# Substitutions in a minibinder against an SDR family oxidoreductase

The target is an SDR family oxidoreductase from Actinomycetes bacterium.

Target sequence: MPAALVTGASRRIGLAAAAVRALERDGWEVVTAGFPRSDVGEAREVDIQADISEPDAPARIFDAAGDVTALIMAHAHSEHGGVVSTSVEDFDRHIAVNARGSMLLMAEFARRFRGERGSIVSYTSDAVIDEVGYGASKGALDRITIAAAIELAPLGITVNALNPGPVDTGWMTPNLSAQIEERTPLGRLGRPEDSAELVAFLCSPGGGWITGQILRCDGGISLL

Starting binder: RRYKWRGREYDFDELFRVLLFSPSADEDDFEVVDDDDDDDDDDEEEEEILRELIHLISKGQFVF

Here is the predicted structure of the unmutated complex.
């Protein structure tokens, strides 16, 4: 039975939770890791509790997770700010969680990998306006993704990132929904399941020729 | 009509798009640029939509 590690899984609803469900539907044993965050959504119990900003957390996560052949990284830190307003501490935390933490998870995955086919999938973003720390850290993640795809290909590991766009978790009113549908070429707001289907595909044999890609899975909303 | 968000002014369409791609929001960052005699139903609806979107983002019920 293939096993996958999903980070950022501290919530019952959202991107990570949908990825877990899609992978389980496809026969994966899923190990979850997360860091309790305040106040958004209902909390979910995770198998491994860790703060990815800690340099040793990736190794501790993999020690507890055991052998996996897929790594799905849905963890993130986000805090708004411009060039003038972003403190060193805020900036460094974005880098520590979104970029360095992801790189270290990829390194632990690759170091321990023994199969013929592996998959690493991250969630990324191209946010810019008033998102200097977040956007910079996701840009770094994109570059790391491309570099890792090249480096890890000889091990049979594909490495990709997907940009899910804005995602409805079920709380939209009719007026808000109408505004979004009008602005989305495919006529609706994304749901967590939309990008989760792509995650499951990238981890399947069918996804084995896709590596080094930053994939938009957003219904076309970014084009308009 | 103009709206102020995190120190910058926008029209409705501009701000709506900015918010759609914002992973975080704080309701205290939003202000209507006050035009006391303008009570157009469209303006009230626009404000309500923007405040609702900000609220959903702030509660993590609208994710990226």
């Amino acid at each position: 039975m293939p096993a996958a590690l999903v980070t950022g899984a501290s919530r019952r609803i959202g991107l990570a939770a949908a990825a877990v469900r899609a992978l389980e539907r496809d026969g994966w044993e899923v190990v979850t890791a997360g860091f309790p965050r305040s106040d958004v959504g209902e909390a979910r119990e995770v198998d491994i509790q860790a703060d990815i900003s800690e340099p040793d957390a990736p190794a501790r996560i993999f020690d507890a997770a055991g052998d996996v052949t897929a790594l799905i990284m849905a963890h993130a830190h986000s805090e708004h700010g411009g060039v003038v307003s972003t403190s060193v501490e805020d900036f460094d935390r974005h880098i520590a969680v979104n970029a360095r933490g992801s790189m270290l998870l990829m390194a632990e995955f690759a170091r321990r990998f023994r199969g013929e086919r592996g998959s690493i999938v991250s969630y990324t973003s191209d946010a810019v306006i008033d998102e200097v720390g977040y956007g910079a850290s996701k840009g770094a993640l994109d570059r790391i993704t491309i570099a890792a795809a090249i480096e890890l290909a000889p091990l049979g590991i594909t490495v990709n990132a997907l940009n899910p766009g804005p995602v409805d978790t079920g709380w939209m009113t009719p007026n808000l929904s109408a505004q979004i549908e009008e602005r989305t070429p495919l006529g609706r707001l994304g749901r967590p399941e939309d990008s989760a289907e792509l995650v499951a595909f990238l981890c399947s044999p069918g996804g084995g020729w896709i590596t080094g890609q930053i994939l938009r899975c957003d219904g076309g909303i970014s084009l308009l | 009509r103009r709206y102020k968000w995190r120190g910058r002014e926008y029209d409705f369409d501009e701000l709506f798009r900015v918010l759609l791609f914002s992973p975080s929001a704080d309701e205290d960052d939003f202000e209507v640029v006050d035009d006391d005699d303008d009570d157009d139903d469209d303006d009230e609806e626009e404000e309500e939509i923007l405040r609702e979107l900000i609220h959903l983002i702030s509660k993590g019920q609208f994710v990226f």

All structures and binding effects here are computed, and only experiments could confirm them.

## Ser22Asp and Leu56His

Binder Ser22 grazes target Glu131, and Leu56, in the second helix, packs on target Trp171. What happens with Ser22Asp and Leu56His?

The design ranks worse than the start and has no reliable pose. Aspartate may repel Glu131, or histidine may suit Trp171 less than greasy leucine does.

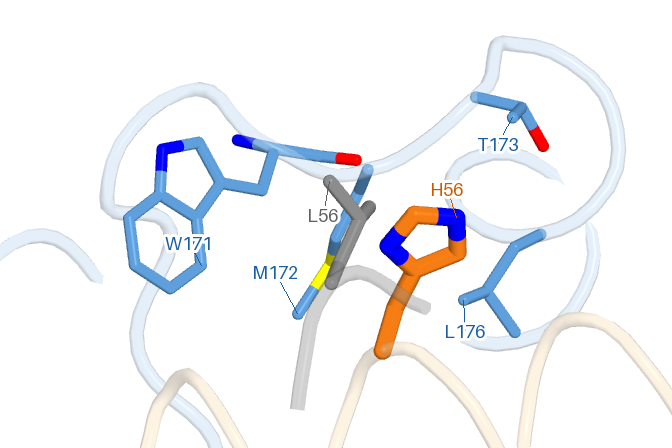
Leu56His near target Trp171, Met172, Thr173 and Leu176, with the old side chain gray, the new one orange and target residues blue. Dashes in these pictures mark polar contacts in a single prediction; the description keeps to bonds found in a majority of the models.

## Ser22Lys, Ser58Tyr and Phe62Lys

Binder Ser22 and Ser58 brush target Glu131 and Val40 respectively, while loop residue Phe62 rests on target Pro166, Met172 and Leu189. How do these substitutions fare?

They are predicted to be deleterious, leaving the binder's placement uncertain. Putting lysine's charge into a hydrophobic patch is a plausible cause, though it is not tested alone.

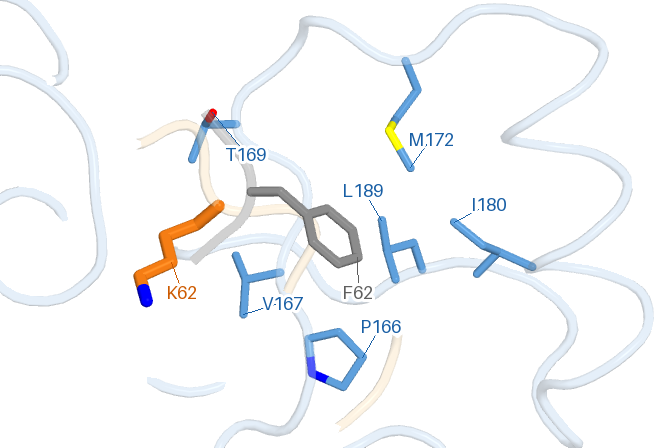
Phe62Lys overlaid on the earlier design's pose, near target Pro166, Met172 and Leu189.

## Arg8Trp and Ser24Asn

Binder Arg8, on a strand, skims target Ile129, and loop residue Ser24 skims target Ser78, His80 and Glu131. Do tryptophan and asparagine change the ranking?

The design ranks about the same, so the start remains the running best. Trp8 finds no lasting contact and Asn24 stays peripheral, probably leaving little to gain or lose.

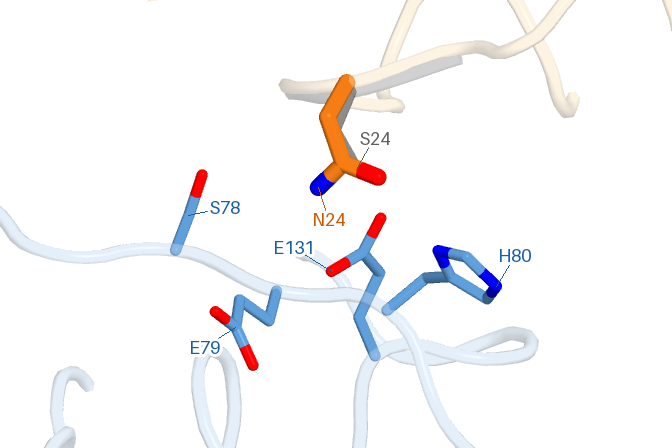
Ser24Asn beside target Ser78, Glu79, His80 and Glu131.

## Arg6Tyr, Tyr10Phe and Phe64Leu

Binder Arg6 hydrogen-bonds to target His80 and forms a salt bridge with target Asp130. Tyr10 grazes target Ile129, and the terminal Phe64 packs on target Pro166. What does replacing all three do?

The combination is predicted to be neutral and is set aside. Tyr6 loses the salt bridge but keeps the hydrogen bond, Phe10 remains marginal, and Leu64 covers target Gly165 and Pro166. Largely preserved contacts may explain the tie.

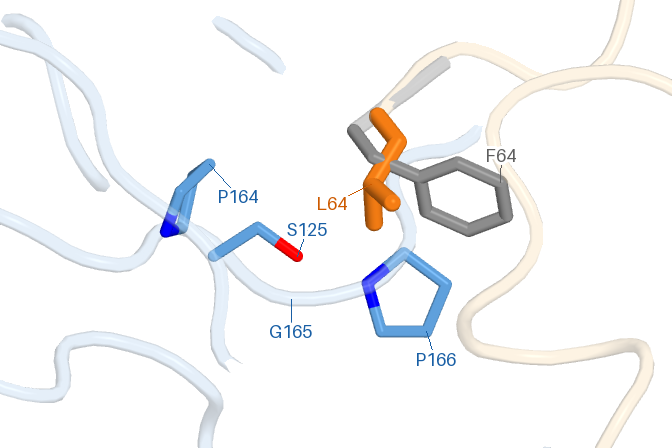
Phe64Leu near target Gly165 and Pro166.

## Phe64Thr

Binder Phe64 lays its ring against target Pro166. How does a small, polar threonine compare?

It ranks better, giving a new running best. Thr64 still packs on Pro166, so a ring seems unnecessary. Binder Leu20 and Leu56 gain contacts with target Ile221 and Met172 respectively, and binder Glu52 bonds to the target Thr173 backbone, suggesting that the whole binder settles slightly differently.

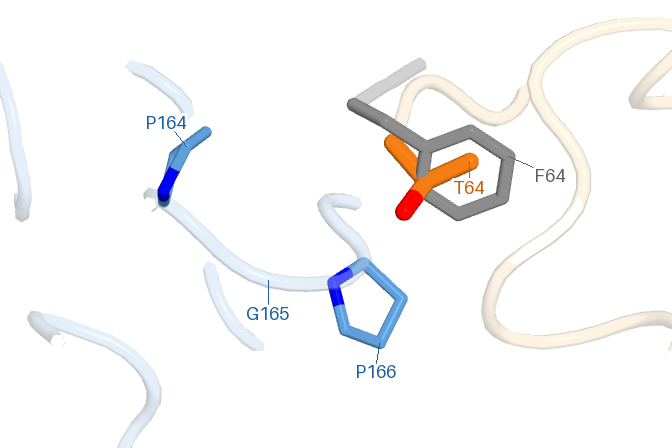
Phe64Thr beside target Pro164, Gly165 and Pro166.

## Pro23Val

Binder Pro23, in a loop, packs on target Ser78, Glu131 and Tyr134. What follows from valine here?

The ranking is essentially unchanged, and proline stays. Val23 keeps these contacts, and its backbone, which has the NH that proline lacks, hydrogen-bonds to Glu131. Losses elsewhere, including a salt bridge from binder Arg6 to Glu131, may cancel the gain.

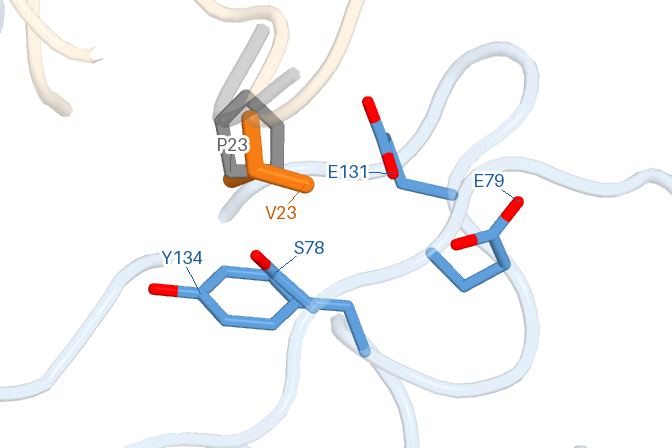
Pro23Val among target Ser78, Glu79, Glu131 and Tyr134.

## Arg6Gln, Lys59Arg and Thr64Ile

In the running best, binder Arg6 engages target His80, Asp130 and Glu131, Lys59 brushes target Val40 and Gly41, and Thr64 touches target Pro166. Where does this design rank?

It ranks lower, and no dependable pose emerges. Losing the salt bridges is a doubtful explanation by itself, since the Tyr6 design manages without them. The cause remains unresolved.

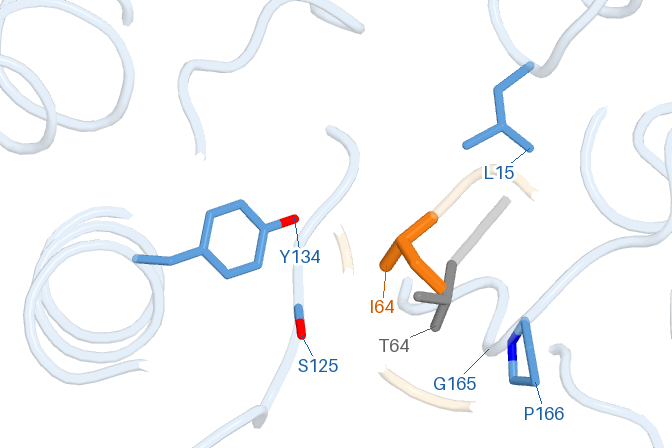
Thr64Ile near target Leu15, Tyr134 and Pro166.

## Ser24Thr

Binder Ser24 lies just within reach of target Ser78 and His80. Does an added methyl group matter?

The substitution is predicted to be neutral and is not kept. Thr24 packs on Ser78, apparently too modest a gain to register.

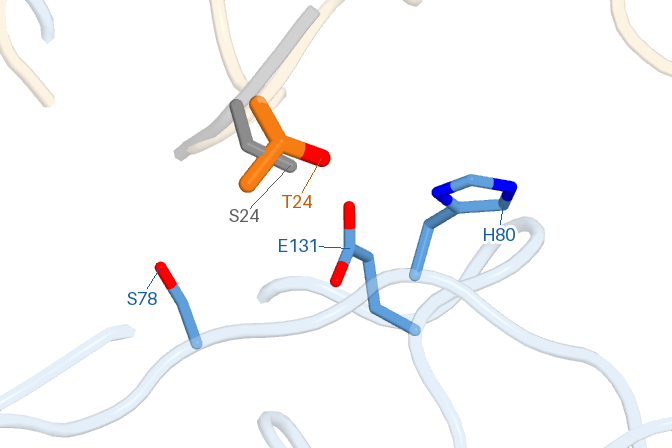
Ser24Thr beside target Ser78, His80 and Glu131.

## Arg6Ala, Lys59Glu and Gln61Lys

Binder Arg6 bonds to target His80, Asp130 and Glu131, and Lys59 skims target Val40 and Gly41. Loop residue Gln61 packs on target Trp171 and hydrogen-bonds through its backbone to target Thr169. What is the combined effect?

The design is superior by the score and becomes the running best. Ala6 merely grazes Asp130, while Lys61 retains Trp171 and part of the bonding to Thr169. Glu59 comes near target Arg11, so charge complementarity may help, though no substitution can be credited individually.

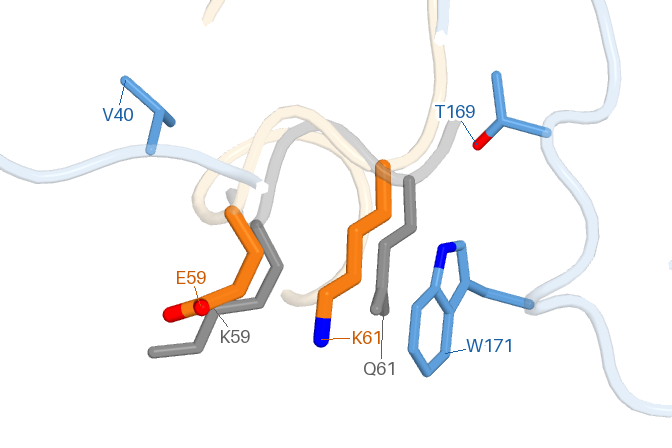
Gln61Lys and Lys59Glu near target Val40, Thr169 and Trp171.

## Phe16Leu and Glu46Gln

Binder Phe16, in the first helix, packs on target Leu176, Gln179, Ile180 and Arg183, whereas Glu46 has no persistent contact. How do leucine and glutamine perform?

This design is predicted to bind better, and both are carried forward. Leu16 keeps Gln179 and Arg183, Gln46 stays off the interface, and binder Ile49 gains Leu176. Leucine may fit the target helix more easily, or removing a charge from a very acidic binder may help.

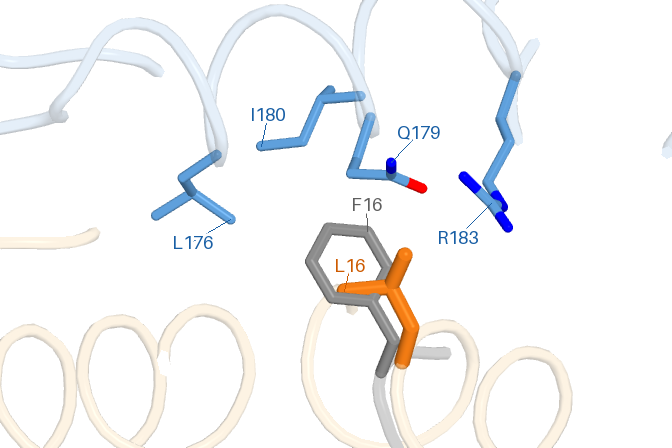
Phe16Leu against target Leu176, Gln179, Ile180 and Arg183.

## Pro23Ala, Ser24Thr and Phe62Ile

Binder Pro23 touches target Ser78, Glu131 and Tyr134, Ser24 now bonds to the target His80 backbone, and Phe62 rests on target Pro166 and Met172. What comes of changing them together?

The design ranks level with the running best, which stands. Ala23 and Thr24 hydrogen-bond to Glu131, and Ile62 packs on target Met172 and Leu189. Binder Ile49 loses target Asn175 and Leu176, perhaps offsetting the new bonds.

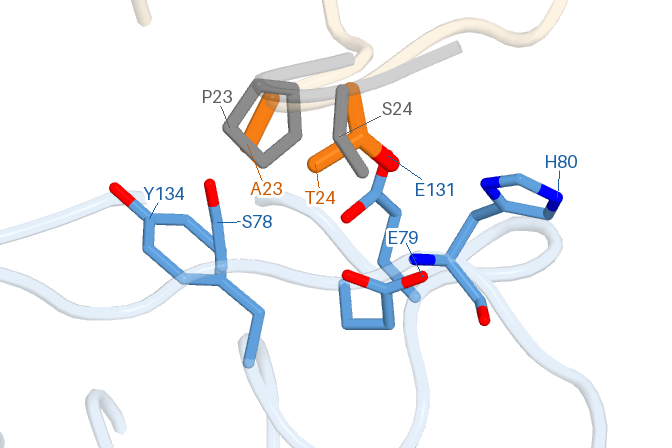
Ser24Thr and Pro23Ala near target Ser78, His80, Glu131 and Tyr134.

## Leu56Gln and Glu59Arg

Binder Leu56 packs on target Trp171 and Met172, and Glu59 brushes target Val40. How does the second helix take these substitutions?

The design is predicted to bind worse and is dropped. Gln56 loses Met172, Arg59 has no stable partner, and binder Glu52 loses its hydrogen bonds to target Thr173. As with His56, polarity may suit this surface poorly. However, Arg59 also appears in an earlier lower-ranked design, so either could be responsible.

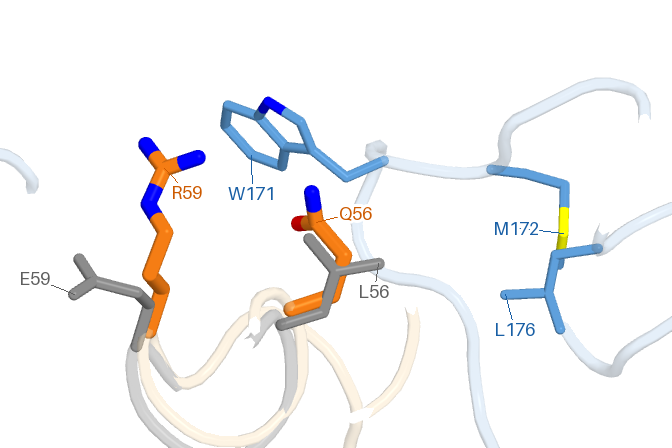
Leu56Gln and Glu59Arg, with target Trp171, Met172 and Leu176.

## Ala6Arg and Phe62Ile

Binder Ala6 grazes target Asp130, and Phe62 sits on target Pro166 and Met172. What happens when arginine returns alongside isoleucine?

The pair ranks higher and enters the running best. Arg6 recovers its hydrogen bond to target His80 and salt bridge with Asp130. Ile62 packs on target Met172 and Leu189, while binder Leu20 reaches Pro166 and Leu189. Because the earlier Ile62 design only ties, arginine may contribute, but the accompanying substitutions differ.

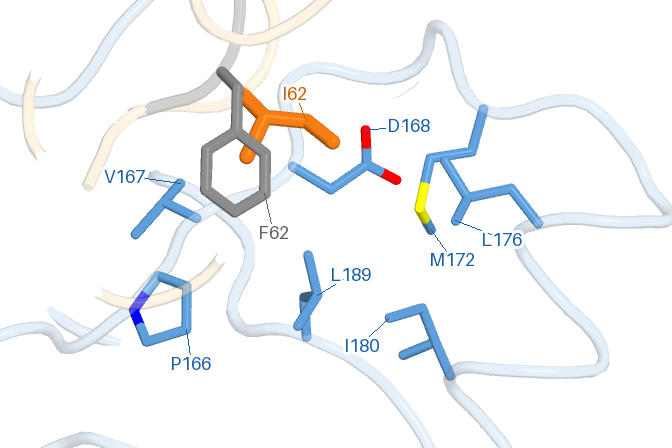
Phe62Ile among target Pro166, Met172, Ile180 and Leu189.

## Leu53Trp, Gly60Asp and Ile62Val

Binder Leu53 packs on target Leu176, the Gly60 backbone bonds to target Arg11, and Ile62 contacts target Met172 and Leu189. How does this redistribution of bulk fare?

It ranks far worse and is discarded. Trp53 spreads onto Met172 and Leu189, Val62 keeps only glancing contacts, and binder Leu20 loses target Pro166 and Leu189. Asp60 touches Arg11 without the backbone bond. Tryptophan may crowd out its neighbors, although the shorter valine or the loss of flexible glycine could also matter.

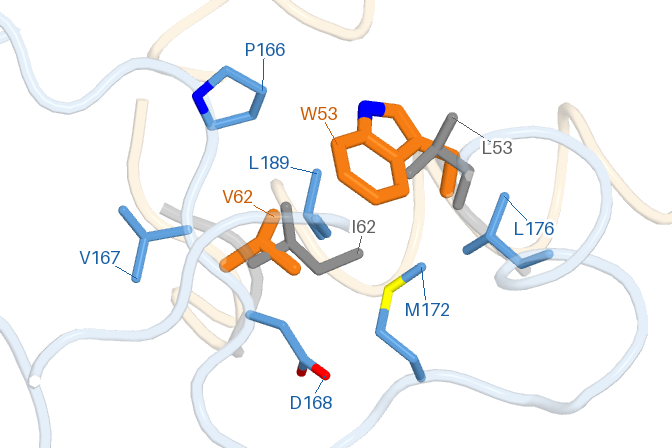
Leu53Trp and Ile62Val near target Pro166, Met172, Leu176 and Leu189.

## Pro23Ala, Glu45Leu and Ile49Ala

Binder Pro23 packs on target Glu131 and Tyr134. In the second helix, Glu45 skims target Asn175, and Ile49 contacts target Asn175, Leu176 and Gln179. What do these substitutions yield?

They are predicted to be beneficial and are kept. Ala23 retains Tyr134 and adds a backbone bond to Glu131. Leu45 packs on Asn175 and bonds to it through the backbone, Ala49 keeps Leu176, and binder Leu16 gains target Ile180. The helices may nest more closely, but the individual contributions are unknown.

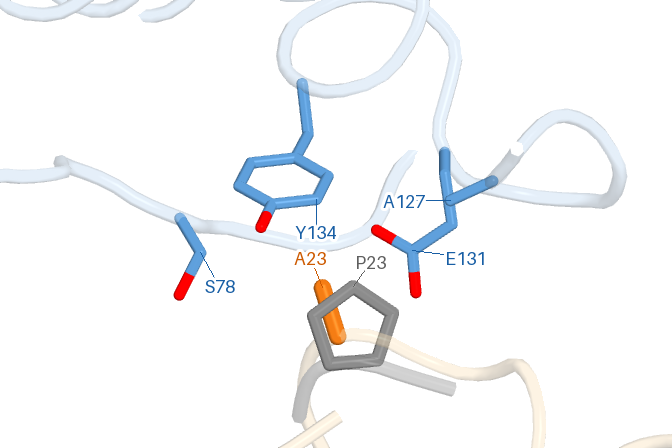
Pro23Ala near target Ser78, Ala127, Glu131 and Tyr134.

## The resulting binder

This last design is the overall best, ranking far above the start with a confidently predicted interface.

Final binder: RRYKWRGREYDFDELLRVLLFSASADEDDFEVVDDDDDDDDDDELQEEALRELIHLISEGKIVT

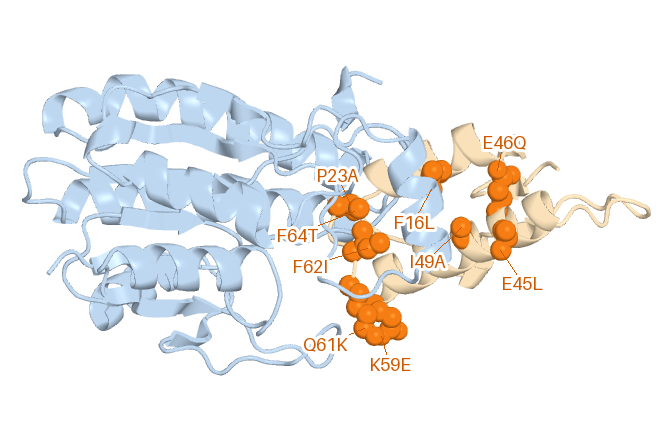
The final complex, with the target pale blue, the binder pale orange and side chains that differ from the start as orange spheres.

## What the target wants

The predictions favor medium-sized hydrophobic side chains at the center: binder Leu16, Leu20, Leu53, Leu56 and Ile62 cover target Pro166, Trp171, Met172, Leu176, Ile180 and Leu189. Binder Phe12 and Phe21 extend this packing to target Gln179 and Ile221 respectively. Small residues suffice at binder positions 23, 49 and 64, with Thr64 the only gain shown in isolation.

Around this center, the favored design pairs binder Asp13 with target Arg183, Glu52 with target Thr173, and Arg6, which is replaceable, with target His80 and Asp130. Binder Arg17 bonds to the target backbone at Ile221 and Leu224, while the binder backbone at Lys61 and Val63 pairs with target Thr169 and Val167.

The predictions caution against polar residues at binder position 56, lysine at 62, arginine at 59, and Trp53 combined with Asp60 and Val62, although each is seen only alongside other substitutions.